Mutating a nanobody against an HMA domain

The target is an HMA domain-containing protein from Bacillota: MGCCSSKREGHTAAAGAGDGVVTTQVRAAGMSCQHCVMAIKKSVGNLPGVKDVNVDLATGLVTVAHSATGPDREAIRGAIREAGYEPED

The starting nanobody, numbered sequentially along its chain: QVQLQESGGGLVQPGGSLRLSCIASGRISSISNMGWFRQVPGKERTFVSGIRWDSGGAYYVNSVKGRFTISRDRAKNTVYLQMNSLKPEDTAVYYCAAWSYGSPPSYWGQGTQVTVSS

Co-folded model of the target and the binder:
Amino acid sequence: MGCCSSKREGHTAAAGAGDGVVTTQVRAAGMSCQHCVMAIKKSVGNLPGVKDVNVDLATGLVTVAHSATGPDREAIRGAIREAGYEPED
Amino acid sequence: QVQLQESGGGLVQPGGSLRLSCIASGRISSISNMGWFRQVPGKERTFVSGIRWDSGGAYYVNSVKGRFTISRDRAKNTVYLQMNSLKPEDTAVYYCAAWSYGSPPSYWGQGTQVTVSS
């Protein structure tokens, strides 16, 4: 069994907003190790207004805290693709 | 310090095209990304597209993906936004912006008006 497999529907309602920061979750396929985590964090972190990026290998969930006026879900999905992984949702 | 100067805005009909340019000057080594935001009256400035200065990796929000193309010319310290298939919803003041990894935009141009109307 590899590091992880994307078997779960990952999107849920975000926590309530504060100070113009929102949380977006995107599930990504193909993550297997810490190199995957670092690559995604680096790519997503280049988007403007990203405050934090968490990647959960067990679930494949990429959780991004960012400004409401910065990236949207598609820009985040694009950054995941740039890192070499396929967004599932 | 980095100064940004936009150009290329104007009035076009729906379906038309425009190309925006943004020339950067000053201490360009202090930035890692450039891109475009836009603002409609009464609303906040929102991200449109960005490009990593060193790699050329490009990012787009959903509403412009497939219609807009961002590019850069490192020799001229210039970023371009080619806007095709323009819609009335694209009407806004477009601002060039620059930022470092992990930071909100630190530098802004003065804006260039794009108006899409029949």

Every structure here, and every gain, loss or tie, is a computational estimate and not a measurement.

Q: The binder's N33, in CDR1, hydrogen-bonds to target N46. Its Y101, in CDR3, bonds to the target's K41 backbone and packs against helix residues K42, G45 and N46. How does N33->V with Y101->F compare with the starting design, our template?

A: It is predicted to underperform badly, and no reliable pose emerges. Valine lacks the amide and phenylalanine the hydroxyl, so lost polar contacts may be responsible, though we cannot separate the two mutations.

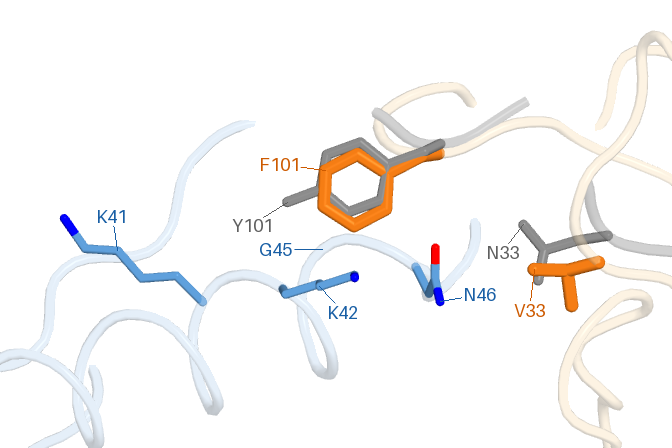
N33->V and Y101->F near target K41, K42, G45 and N46, with old side chains gray, new ones orange and target residues blue. In every panel, a dashed line is a polar contact in that particular model; the text follows the consensus of the predictions, so the two can differ.

Q: The binder's Y59, in CDR2, rests against target L47 and A79, and its P105, in CDR3, against target P48. Y59->D with P105->G: keep or toss?

A: Toss; predicted binding worsens sharply, with no dependable placement. Aspartate puts a charge beside nonpolar residues and glycine loosens the loop, so either could be costly.

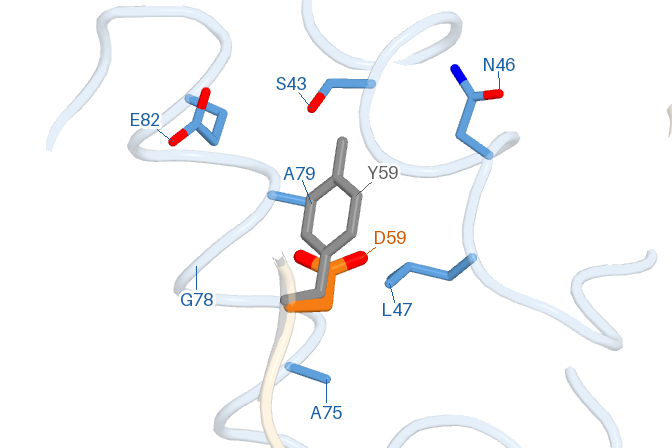
Y59->D, overlaid on the template's pose, near target L47, A79 and E82.

Q: Binder N33 bonds to target N46, while S103, in CDR3, only grazes target P48 and G49. Do N33->S and S103->G reduce the binder's hold?

A: Yes, the predicted hold is greatly reduced, and the pose is uncertain. Serine may be too short to meet target N46 as asparagine does, but this pair cannot establish that.

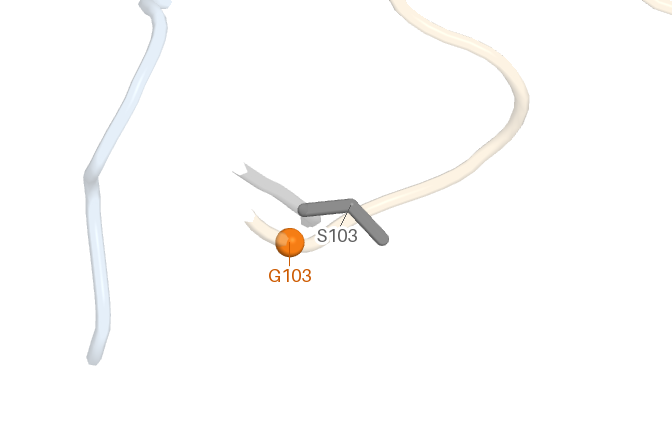
S103->G, overlaid on the template's pose, with no target residue close enough to draw.

Q: Binder Y59 lies against target L47 and A79, and Y101 against the target's K41 to N46 stretch. How do Y59->K and Y101->W measure up?

A: They probably fall far short of the template, and the model cannot settle on a complex. Lysine trades an aromatic face for a flexible, charged chain, while tryptophan may be unable to reproduce tyrosine's fit against the helix.

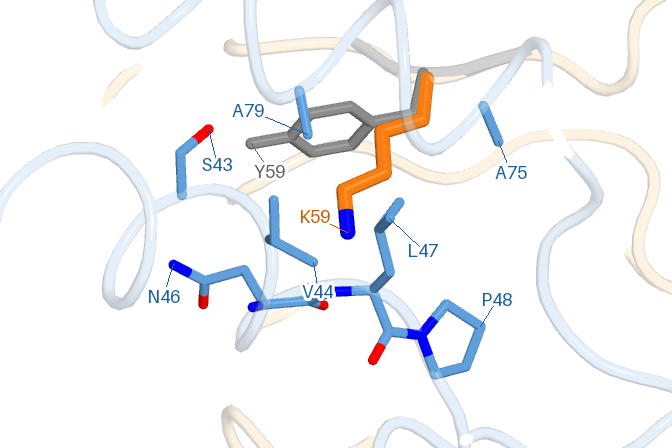
Y59->K, overlaid on the template's pose, near target L47, A75 and A79.

Q: The binder's R52, in CDR2, leans on target N46. Its W99, in CDR3, bonds to that residue's backbone and packs against target P48. R52->Q with W99->I: keep or toss?

A: Toss; computed binding is much poorer, with no trustworthy pose. Tryptophan offers both an NH for a backbone carbonyl and a flat ring for proline. Isoleucine has neither, which makes it a plausible suspect.

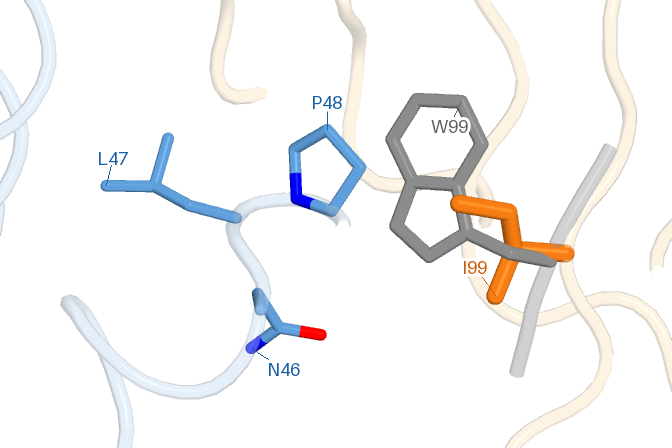
W99->I, overlaid on the template's pose, near target N46, L47 and P48.

Q: Binder R52 packs against target N46, and A58, also in CDR2, just brushes target E82. Might I ask whether R52->Q with A58->T weakens the hold?

A: No, the predicted hold becomes firmer, and this mutant becomes the template. Q52 and T58 touch target N46 and E82 only lightly. Elsewhere, binder N33 gains a bond to the target's N46 backbone, and framework F47 now packs against target L47. Perhaps the smaller glutamine lets its neighbours settle closer, although neither mutation is tested alone. Its tolerance here also points to W99->I as the previous mutant's problem.

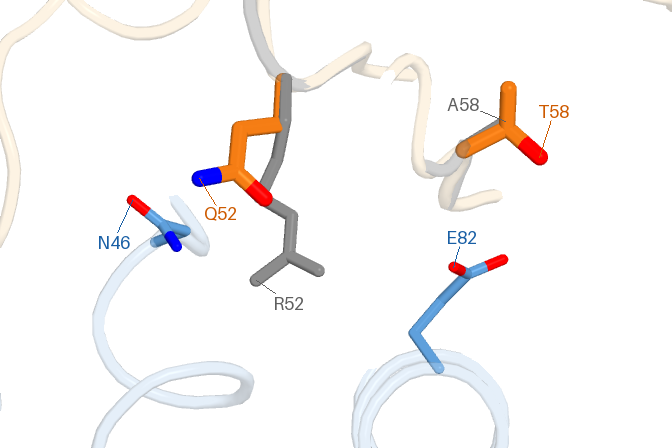
R52->Q and A58->T near target N46 and E82, with the old binder overlaid on the new pose.

Q: Binder T58 skims target E82, and Y101 still bonds to the target's K41 backbone. How does T58->A with Y101->F compare with the new template?

A: It probably does far worse, and its position on the target is unresolved. Alanine at 58 was compatible with the starting pose, so suspicion falls on phenylalanine, which cannot donate the bond to target K41.

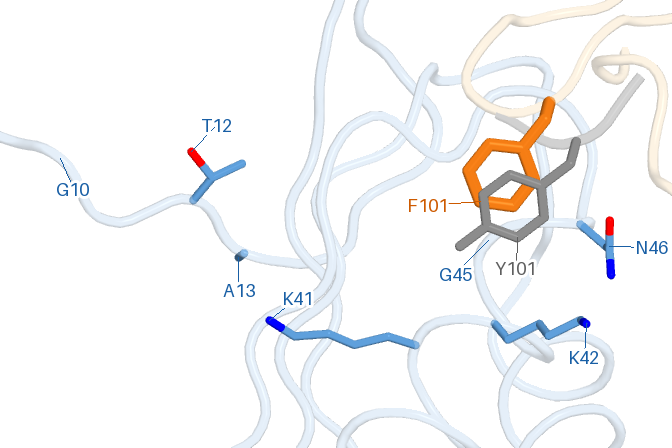
Y101->F near target K41, K42, G45 and N46.

Q: Binder N33 now packs against target N46 and bonds to both its side chain and backbone, while Y101 covers the adjoining helix. N33->T with Y101->V: keep or toss?

A: Toss; modelled binding drops steeply, and no convincing pose remains. Both replacements are short and branched, and they may leave this helix poorly covered, with nothing reaching target K41.

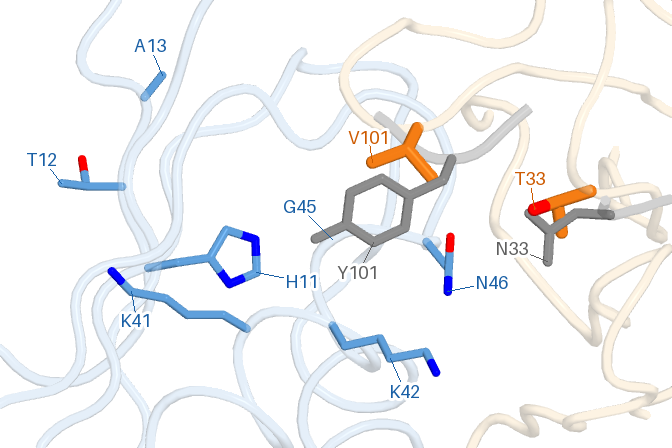
N33->T and Y101->V near target K41, K42, G45 and N46.

Q: The binder's G57, in CDR2, hardly meets target E82, and P105 sits against target P48. Do G57->R and P105->L loosen the hold?

A: Yes, the expected hold is far weaker, with no credible docking. Arginine near a glutamate sounds attractive, but there is no evidence of a salt bridge. Glycine and proline both shape loops, so replacing them may distort CDR2 or CDR3.

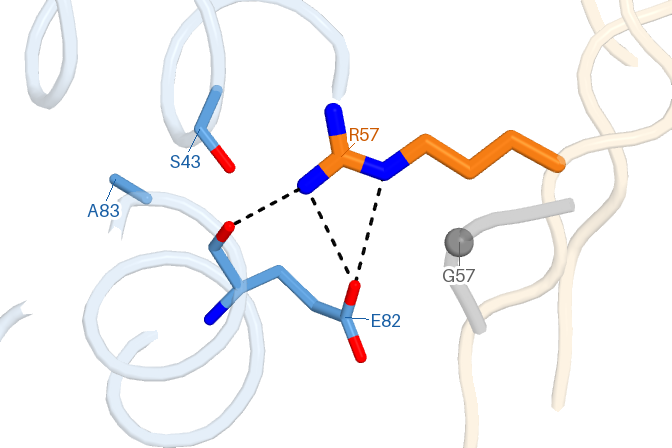
G57->R near target S43, E82 and A83.

Q: The binder's I31, in CDR1, has no lasting target contact, and S103 grazes target P48 and G49. How do I31->T and S103->G fare against the template?

A: They probably outperform it, and both are carried forward. T31 lightly touches target N46, while G103 makes a backbone-to-backbone hydrogen bond with target G49. Glycine's flexibility may let the loop turn to make that bond, though T31 could also contribute. The earlier loss with N33->S and S103->G now looks more likely to come from position 33.

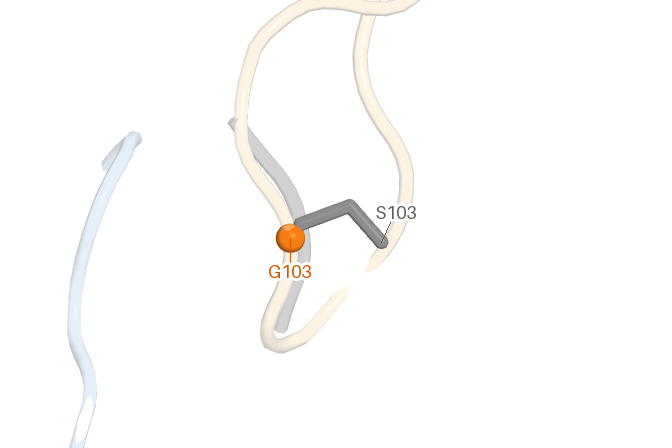
S103->G, with no target residue close enough to draw.

Q: Binder Y59 packs against target L47, A79 and E82, while W99 engages the target's N46 backbone and P48. Y59->K with W99->Y: keep or toss?

A: Toss; predicted binding is far worse, and the binder adopts a different pose. K59 bonds to the backbone of target A68, G70 and P71 and packs against D72, while Y99 lies against target T69. The original residues apparently help fix the binder's orientation, and these new bonds do not make up for losing them.

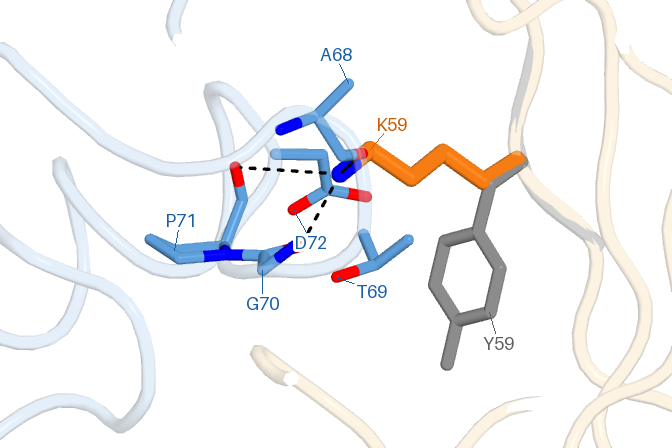
Y59->K near target A68, G70, P71 and D72, with the old binder overlaid on the new pose.

Q: Binder W99 and Y101 together bond to the target backbone at N46 and K41, and cover K42, G45, N46 and P48. Do W99->L and Y101->S reduce the hold?

A: Yes, the computed hold falls greatly, and no pose can be trusted. Two large rings disappear with nothing added nearby, which probably removes both packing surface and backbone bonds.

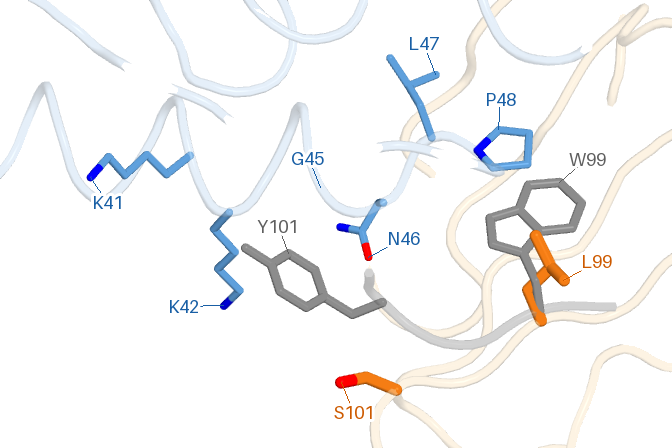
W99->L and Y101->S, overlaid on the template's pose, near target K41, N46 and P48.

Q: Binder Y101 bonds to the target's K41 backbone and packs against K42, G45 and N46. Its neighbour G102 makes only a backbone-to-backbone bond with target G45. How does Y101->T with G102->Y compare?

A: It probably outperforms the template, and takes its place. T101 packs against target G45 and hydrogen-bonds to N46. Y102 keeps the backbone bond with target G45, takes over the bond to the K41 backbone, and packs against K41, G45, V50 and the strand residue V53.

In effect, the tyrosine moves one place along and reaches more nonpolar surface. That may explain why position 101 can give up its ring here, when earlier mutants offered no substitute. Binder N33 loses both bonds to target N46, so those are evidently dispensable in this setting.

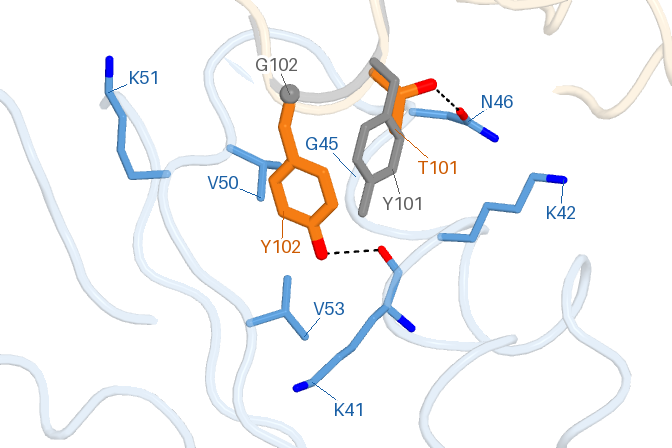
Y101->T and G102->Y near target K41, G45, N46, V50 and V53.

Q: Binder N33 now only packs against target N46. Y59 hydrogen-bonds to target S43 and N46 and packs against N46, L47, A79 and E82. N33->Y with Y59->W: keep or toss?

A: Toss; expected binding worsens greatly, without a dependable pose. Both residues grow and may crowd target N46, and tryptophan lacks the hydroxyl that Y59 presumably uses for its bonds.

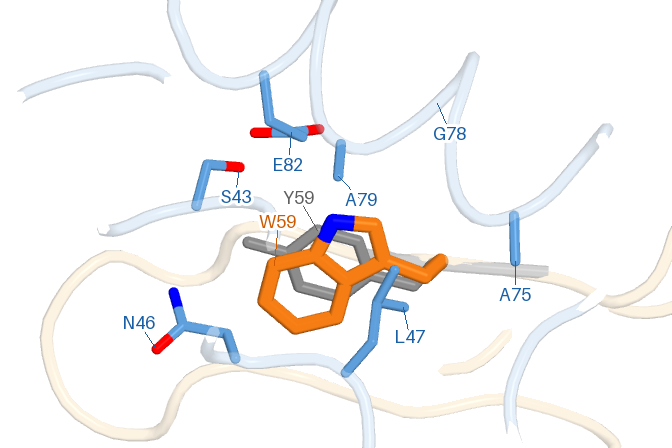
Y59->W, overlaid on the template's pose, near target S43, N46, L47 and A79.

Q: Binder Y59 bridges the target's two helices, and W99 bonds to the target's N46 backbone while packing against L47 and P48. May I ask whether Y59->N with W99->I weakens the hold?

A: Yes, the predicted hold is much weaker, and the placement is unclear. Asparagine can hydrogen-bond but lacks tyrosine's reach and broad face, while isoleucine again gives up the tryptophan ring. Either loss could matter.

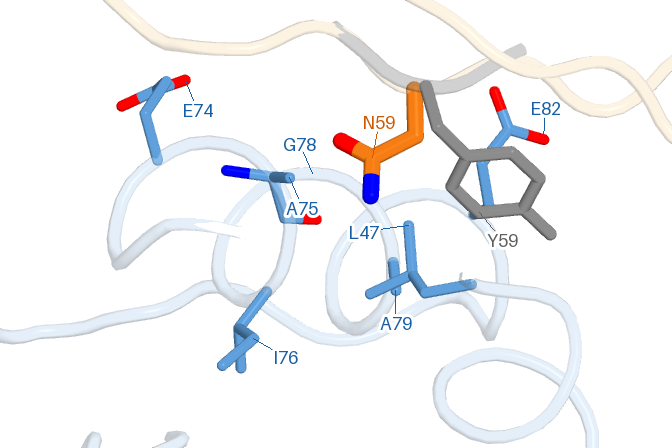
Y59->N, overlaid on the template's pose, near target L47, A75, A79 and E82.

Q: Binder Y59 spans target S43, N46, L47, A79 and E82, and Y102 covers target K41, G45, V50 and V53. How do Y59->P and Y102->A compare with the template?

A: They probably underperform it by a wide margin, and no clear complex forms in the model. Alanine cannot reach across the target's valines, and proline may disturb the binder's backbone as well as removing a ring.

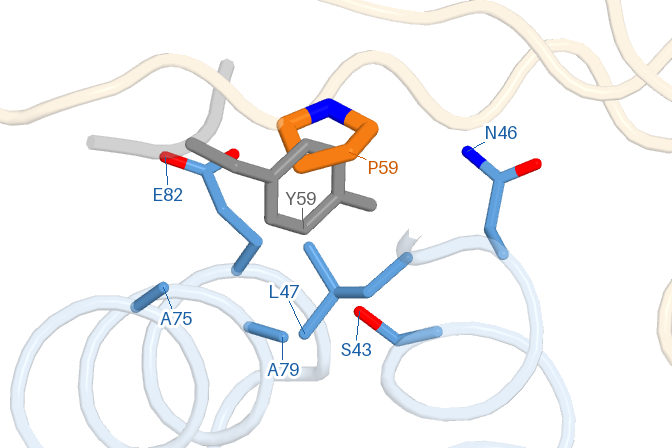
Y59->P near target S43, N46, L47 and A79.

Q: Those same binder tyrosines each combine packing with hydrogen bonds, Y59 to target S43 and N46 and Y102 to the target's K41 backbone. Y59->M with Y102->I: keep or toss?

A: Toss; modelled binding is far poorer, and the pose is again in doubt. Both replacements are hydrophobic, but neither has a flat ring or hydroxyl. Nonpolar bulk alone seems insufficient at one or both sites.

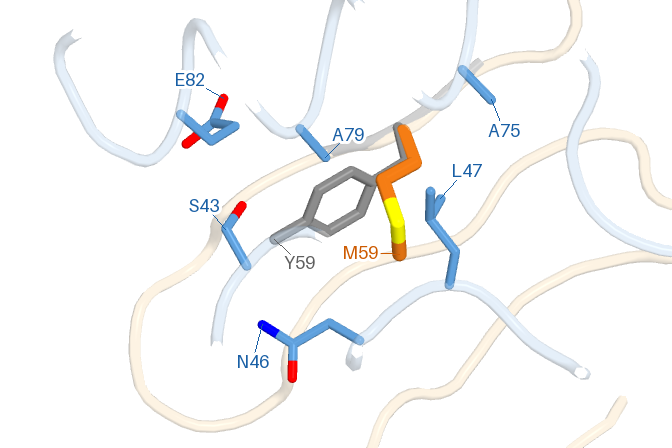
Y59->M, overlaid on the template's pose, near target S43, N46, L47 and A79.

The best design carries I31->T, R52->Q, A58->T, Y101->T, G102->Y and S103->G. It is predicted to bind far better than the starting nanobody, with a confidently modelled interface.

Its sequence is: QVQLQESGGGLVQPGGSLRLSCIASGRISSTSNMGWFRQVPGKERTFVSGIQWDSGGTYYVNSVKGRFTISRDRAKNTVYLQMNSLKPEDTAVYYCAAWSTYGPPSYWGQGTQVTVSS

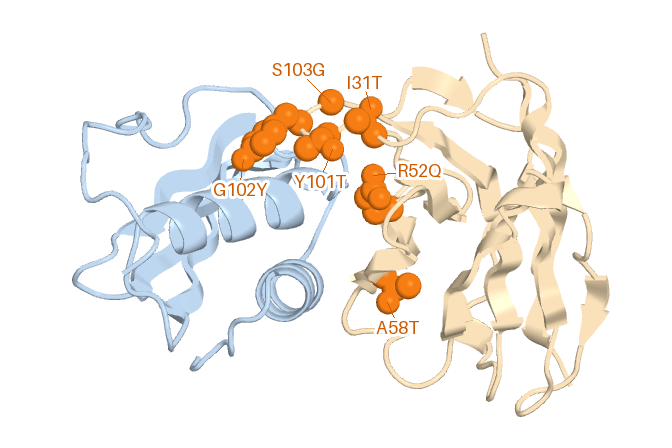
The final complex, with the target pale blue, the binder pale orange and the side chains that differ from the start as orange spheres.

So what does this target want? The predictions favor aromatic side chains that both pack and hydrogen-bond around its K41 to N46 helix and the following loop. These are binder Y59 between the helices, W99 at target N46 to P48, and Y102 reaching from target K41 to V53. With Y102 present, the small polar T101 suits target N46. Binder G103 pairs with the target's G49 backbone, P105 rests on target P48, and Q52 with T58 is favored in CDR2, where the T58 backbone bonds to target E82.

The binder's framework contributes too, although it is never mutated here. F37 and F47 pack against target P48, and E44 and T46 against target T69. Binder Y60 and N62 make backbone bonds to target A75 and D72, and K65 forms a salt bridge with target E74, though it also lies near the like-charged target R81.

The predictions argue against replacing binder Y59, W99, N33 or P105, and against leaving CDR3 without a tyrosine that reaches the target's K41 backbone. Because every mutant changes two positions, these warnings are firmest where losses recur with different partners, as at Y59 and W99.